# Side-chain swaps in a minibinder against a Flavobacterium DUF3872 protein

The starting design is a helical minibinder of 64 residues, modelled against the strands and adjoining loops of a DUF3872 domain-containing protein from Flavobacterium.

Target: MKSIFKYKNFGFTAPFKYLWLFFVLMLSTSLLSSCEKEDLEIQKDFPFEVSVMPIPVAIANGQTVELRLTIQRKDRYSGNQYFIRYFQYEGLGLLRYDQQHSFVPNNLYAVPAEQFRLYYTSQAYVTHSFTLWISDNFGNEKQLNFQLNSINR

Starting design: SEREFLETLSPETRESAEAFLENAKYLETEEQRRALFEDGKPRPSFLEGMSEEQREALLELVLQ

Here is the predicted structure of the unmutated complex.
Amino acid sequence: MKSIFKYKNFGFTAPFKYLWLFFVLMLSTSLLSSCEKEDLEIQKDFPFEVSVMPIPVAIANGQTVELRLTIQRKDRYSGNQYFIRYFQYEGLGLLRYDQQHSFVPNNLYAVPAEQFRLYYTSQAYVTHSFTLWISDNFGNEKQLNFQLNSINR
Amino acid sequence: SEREFLETLSPETRESAEAFLENAKYLETEEQRRALFEDGKPRPSFLEGMSEEQREALLELVLQ
């Protein structure tokens, strides 16, 4: 039975399928992290998850995209502090909490709330890719990857 | 030199390479900078359009 190897003929779904799989993988990672906490000895390890509202898959030069992030934790502890840094692998742009102060790549910034917004503005007519890391004061860290295609064709 | 290398690229690839060189300056170690060219990590798509010689030249510029 060799016909199974021919499934690759469905070319129409490839780009959407990969974007969907990436989105599902991000969600699955968050759920798995939550499930494993209950099998461990009690520690002062306050794990958290991060969710991001879907964003456009493409960006025009000069366009700003809003990133809406929510930090989710099982247990509340008033001493938690969250930090963010980013690095851009492709393209050029500005990432910031507001319109006036851009992040310096790889610098840590305090996250002001468990629900917050970031703004990314394109400064190039090419593909953009960057990564966010959200960390806390207990050594936990979550990674979020972003890719935005150029609209200029 | 950097300028001579960039002039060998198409305008679109040049724009991507210029941004890439600027962003790489925020990586402090040579290990981090070399990691930009490794497979299986977030990898800039414009590198696929370069020859091996062009990618090696770009790596040398990144490591400066």

Along binder helix 2, E15 lies against target A124 and V126, A19 against target G91, and Y26 against target V104 and P105, while N23 hydrogen-bonds to the target backbone at Q88 and G91. Binder L27, L36, P42 and P44 together cover the target's aromatic pair, F87 and Y89. In helix 4, binder S45 and F46 hydrogen-bond to target E90.

All structures and effects described here come from calculation, not from laboratory measurement. Each trial is compared with the baseline, the best design up to that point.

## Trial 1: E15K, L27F and P42N

The combination of E15K, L27F and P42N is predicted to be damaging and is dropped. Binder K15 loses the glutamate's contacts with target A124, Y125 and V126. Binder F27 adds target N106 and binder N42 hydrogen-bonds to target T131, but these gains apparently fail to make up for the lost loop contacts and backbone hydrogen bonds.

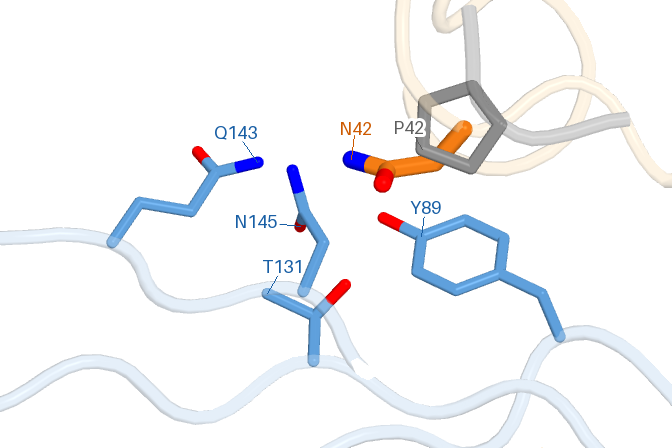
P42N near target Y89 and T131, with the old side chain in gray, the new one in orange and target residues in blue. These views use one predicted model apiece and draw its polar contacts as dashes; the text counts only contacts that most of the models share.

## Trial 2: L36A

L36A gives a predicted gain and enters the baseline. The shortened helix 3 side chain leaves target F87 but still meets Y89. Binder F20 now reaches target Y89, binder P42 meets target S129, and the backbone of binder K41 hydrogen-bonds to target T131. Removing bulk may let these neighbors settle closer to the strands.

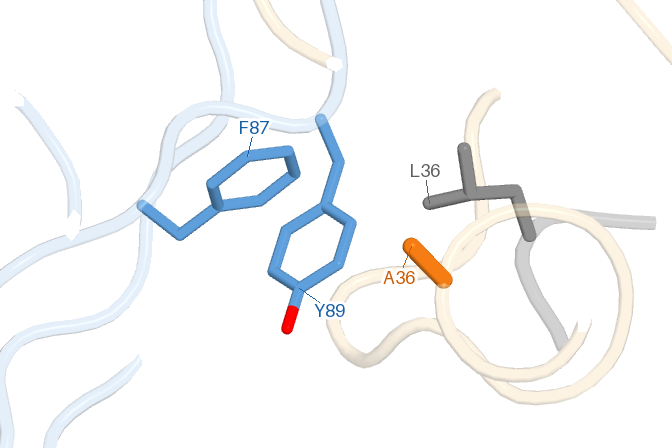
L36A beside target F87 and Y89.

## Trial 3: E15L, P42Q and F46Y

With E15L, P42Q and F46Y, predicted binding is improved, and all three are carried forward. The binder shifts, placing its nonpolar L15 on target A124 and its Y46 on target Y89 and E90, while its S16 hydrogen-bonds to the backbone of target G91. Binder Q42 keeps none of the proline's contacts, so the net gain may conceal a cost.

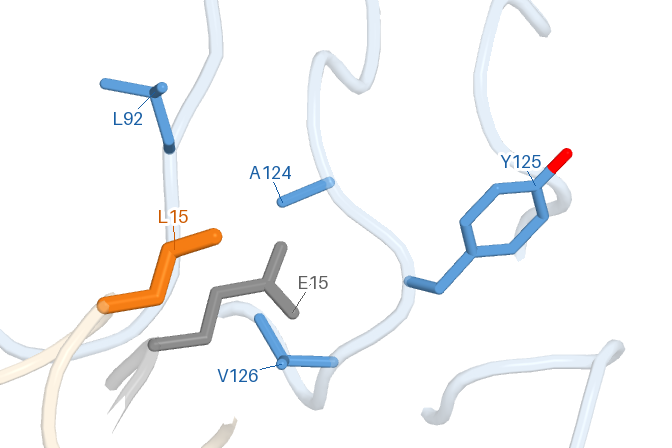
E15L among target L92, A124, Y125 and V126.

## Trial 4: A17V, E28K and Q42P

The set A17V, E28K and Q42P is predicted to be advantageous and forms the new baseline. The restored loop proline rests on target S129, N145 and F146, and binder K41 regains its backbone bond to target T131. Binder positions 17 and 28 have no lasting target contact before or after. Proline is therefore the likeliest contributor, although it is not tested alone.

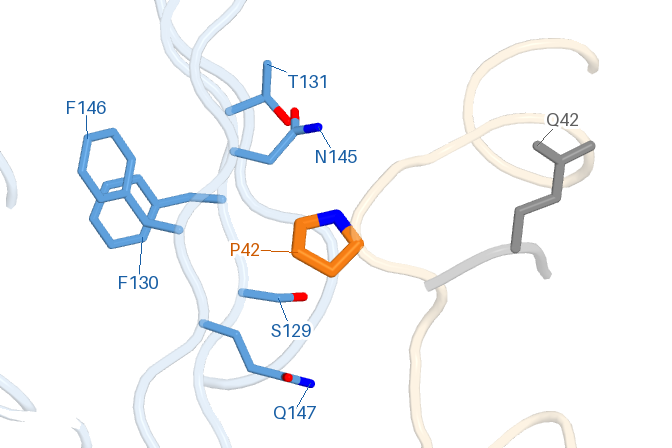
Q42P near target S129, N145 and F146, with the old binder superimposed on the new pose.

## Trial 5: P44K

P44K is predicted to be tolerated, with no clear gain, so the baseline keeps proline. Lysine maintains the loop's contact with target Y89 but not E90. Binder R43 forms hydrogen bonds to target S129 and T131 as binder K41 loses its own, suggesting an even exchange of contacts.

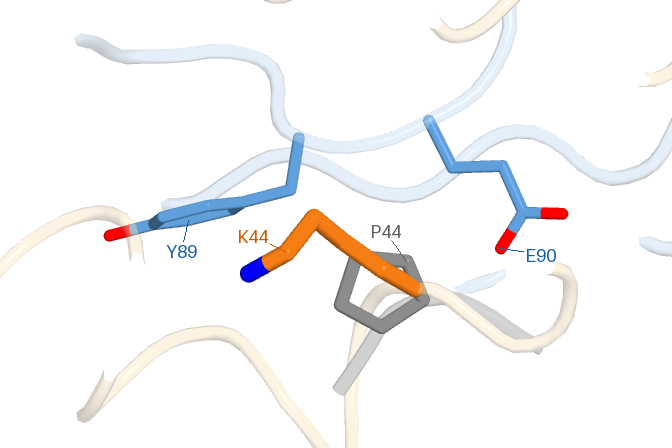
P44K beside target Y89 and E90.

## Trial 6: L15E, F20W and Y26W

Together, L15E, F20W and Y26W produce a large predicted loss and are discarded. Both tryptophans keep their predecessors' partners, and binder W20 adds a hydrogen bond to the backbone of target Y89. However, binder E15 only grazes the target loop around A124, and binder S16, N23 and A36 lose contacts. The added charge and larger rings may unseat helix 2.

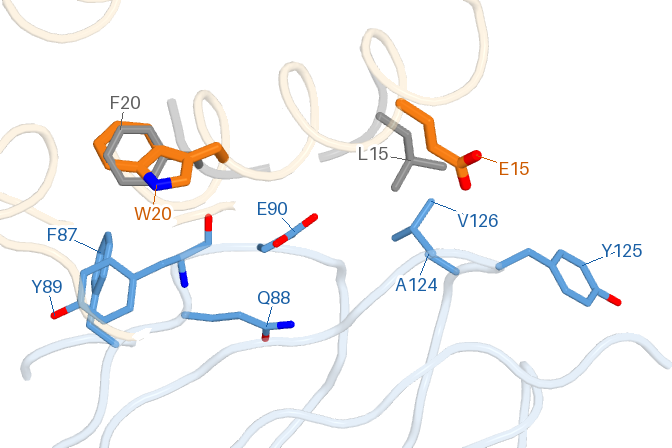
F20W and L15E with target F87, Y89, A124 and V126.

## Trial 7: E12S

E12S leaves predicted binding essentially unchanged and is not adopted. Glutamate at this helix 2 position lies against target V126, whereas the shorter serine hardly reaches it. That contact appears to contribute little.

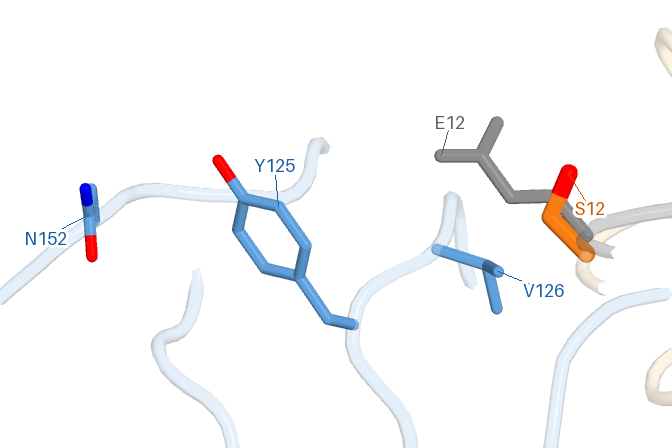
E12S near target Y125 and V126.

## Trial 8: L15E

L15E alone scores below the baseline, and leucine stays. The side chain moves from target A124 to L92, and a carboxylate probably suits these nonpolar neighbors less well than leucine does. The loss is smaller than in trial 6, implying that one or both tryptophans add to the damage there.

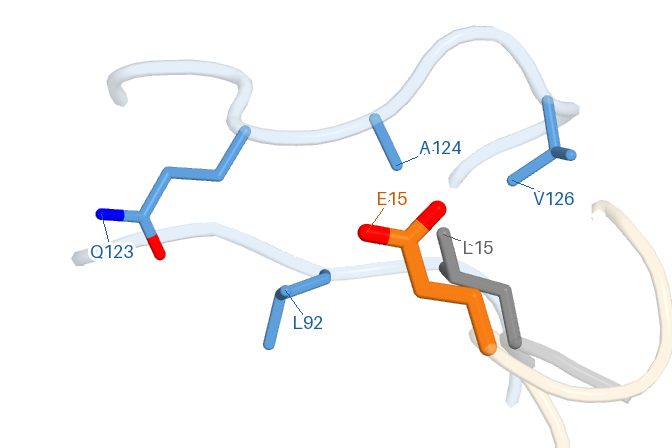
L15E near target L92 and A124.

## Trial 9: A24V, L27A and P42A

The variant with A24V, L27A and P42A is strongly disfavored by the calculation and is set aside. Binder V24, like the alanine it replaces, only brushes target F87. Binder A27 gives up close contact with target F87 and N106, and binder A42 leaves target S129, N145 and F146. Lost packing at these two loop positions plausibly explains the result.

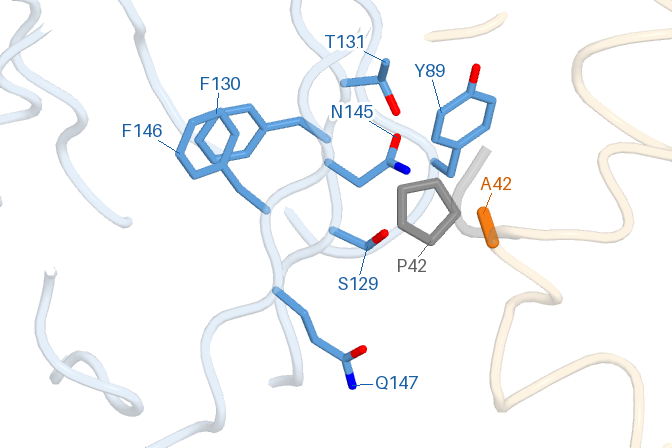
P42A with target Y89, S129, N145 and F146.

## Trial 10: E12I, Y26F and S45N

Combining E12I, Y26F and S45N sharply reduces predicted binding, so the baseline stands. Binder I12 makes only glancing contact with target V126, while binder F26 still covers target V104 and P105. Binder N45 keeps the backbone hydrogen bond to target E90 but loses the one made by the serine hydroxyl. That bond may matter, though binder S16 and N23 also lose contacts.

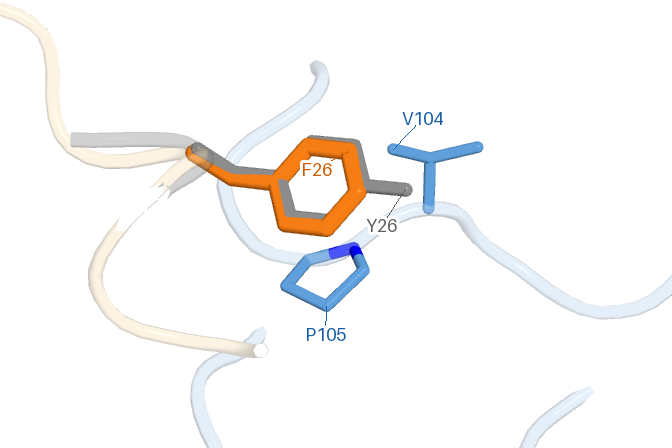
Y26F beside target V104 and P105.

## Trial 11: L15F, A19D and P44V

L15F, A19D and P44V are jointly predicted to be highly damaging, and none is kept. The variant cannot be placed reliably, so its contacts offer no explanation. In the baseline, binder A19 sits against target L92, where a charged aspartate could be costly to bury.

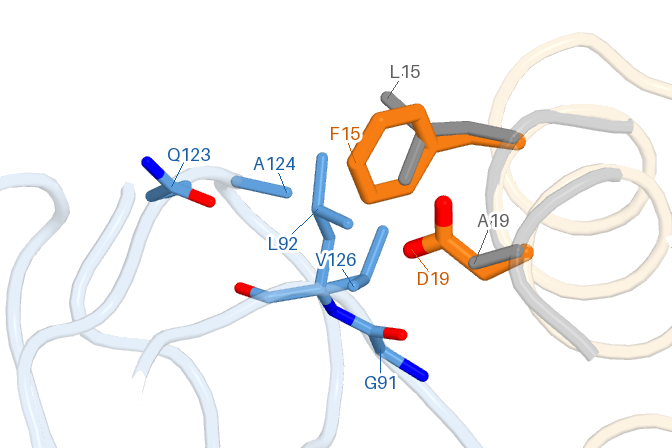
A19D and L15F near target G91, L92 and A124, with the variant overlaid on the baseline pose.

## Trial 12: N23D, A24P and R43W

The design carrying N23D, A24P and R43W scores far below the baseline and is dropped. Its position on the target is uncertain, leaving only chemical inference. Aspartate lacks the amide donor that binder N23 may use to bond to the backbone of target Q88, and proline could distort helix 2. Binder R43 has little target contact to lose.

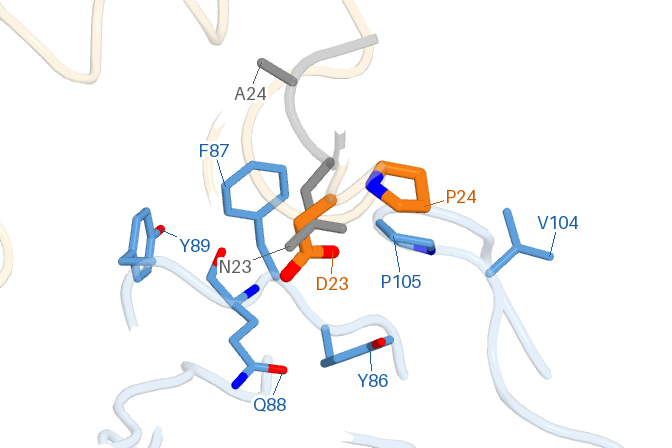
N23D and A24P near target F87, Q88 and P105, with the variant overlaid on the baseline pose.

## Trial 13: L27K, A36P and P42V

L27K, A36P and P42V bring a large predicted loss and are not retained. Binder K27 loses the leucine's hold on target F87 and N106. Binder P36 and V42 both meet target Y89, abandoning target F87 and the patch around N145, respectively. Uncovering these surfaces is a likely cost, and proline may also strain helix 3.

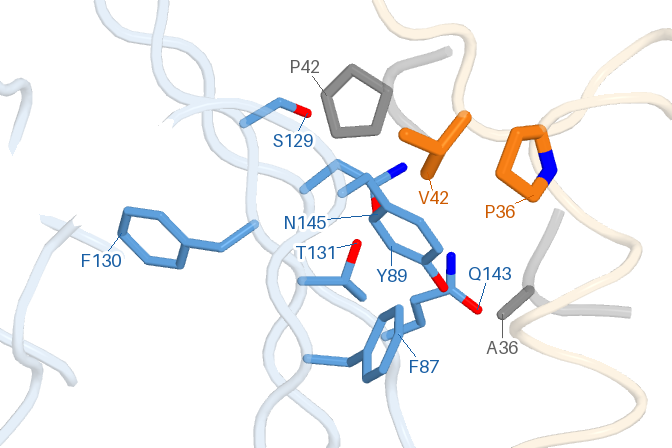
P42V and A36P with target F87, Y89, S129 and N145.

## Trial 14: S16K, L27F and P42I

With S16K, L27F and P42I, predicted binding is greatly reduced, and the baseline remains. No dependable arrangement of the complex emerges, so the cause is unresolved. Lysine may be too long for the spot where binder S16 meets the backbone of target G91, and isoleucine removes the proline's constraint on the binder loop.

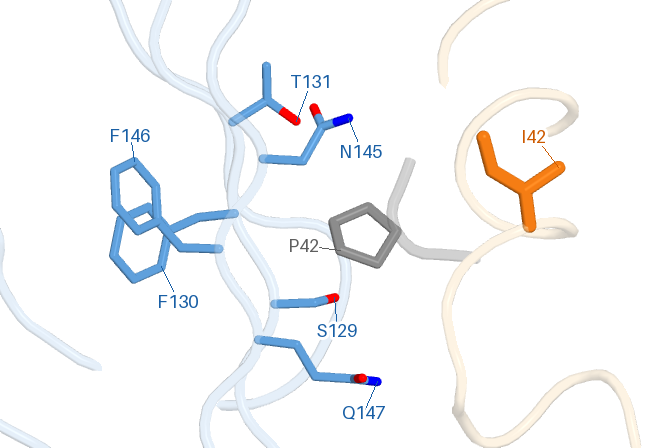
P42I near target S129, N145 and F146, with the variant overlaid on the baseline pose.

## Trial 15: Y46F

Y46F is disfavored by the calculation, so tyrosine is retained. Both rings lie against target E90, but only tyrosine hydrogen-bonds to the backbone of target Y89. Because this swap removes just the hydroxyl, it supports a useful role for that group in helix 4.

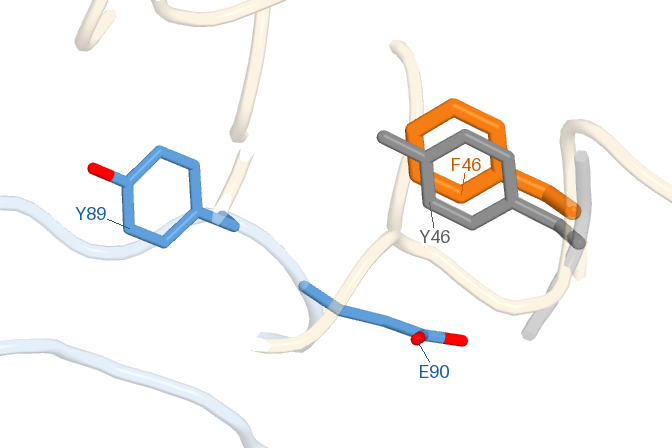
Y46F beside target Y89 and E90.

## Trial 16: K41Q

K41Q scores about level with the baseline and is not taken up. This loop residue hydrogen-bonds to target T131 through its backbone, and glutamine does the same, which probably explains why the swap matters so little.

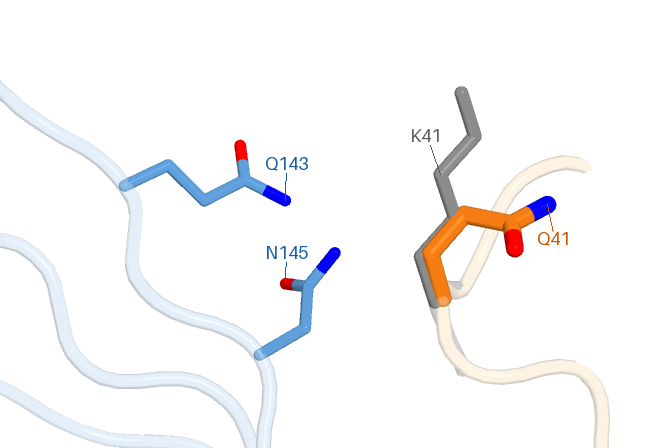
K41Q near target Q143 and N145.

## Trial 17: F20L, A24E and R43K

The set F20L, A24E and R43K is predicted to be severely damaging and is discarded. Binder L20 does not reproduce the phenylalanine's contacts with target F87 and Y89, and binder E24 finds no stable partner. Binder K43 reaches target E90, but the binder shifts and loses its hydrogen bond to target G91. Lost aromatic packing is a plausible cause, though not an isolated one.

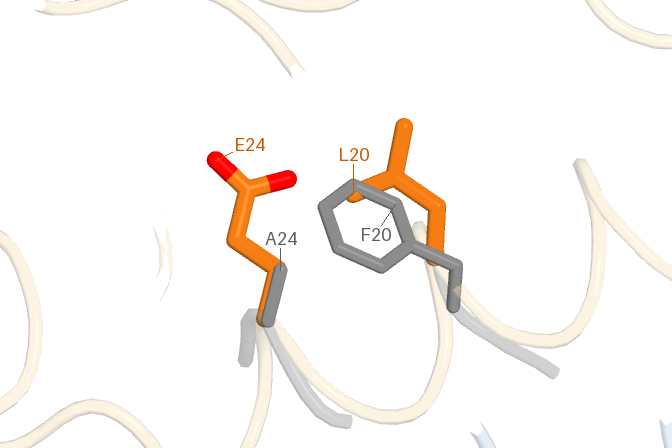
F20L and A24E, with the old binder superimposed on the new pose and no target residue close enough to draw.

## The design with E15L, A17V, E28K, L36A and F46Y

The best design overall is the one reached in trial 4. It scores far above the starting design, and its interface is predicted with confidence.

Final design: SEREFLETLSPETRLSVEAFLENAKYLKTEEQRRAAFEDGKPRPSYLEGMSEEQREALLELVLQ

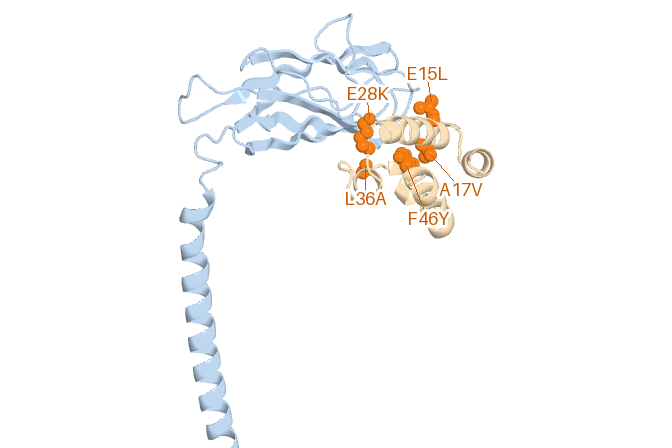
The final complex, with the target in pale blue, the binder in pale orange and side chains that differ from the start as orange spheres.

The predictions favor a binder that covers target F87 and Y89 with closely fitting nonpolar groups and hydrogen-bonds to the nearby backbone. Single swaps give the firmest guidance: alanine over leucine at binder position 36, leucine over glutamate at 15, and tyrosine over phenylalanine at 46.

Combined swaps suggest, less firmly, keeping the binder's aromatic F20 and aliphatic L27 against target F87, its Y26 on target V104 and P105, and its P42 on target S129, N145 and F146. They also point to small side chains at binder positions 16 and 19, an amide at 23, and a serine at 45 to pair with target E90. Binder positions 12, 41 and 44 each tolerate the single swap tested there.

The calculation disfavors designs that put charge at binder positions 15, 19 or 27, introduce proline into helix 2 or 3, or trade phenylalanine at 20 for tryptophan or leucine, although most of these swaps are tested only alongside others. An added hydrogen bond does not ensure a predicted gain when contacts elsewhere are lost.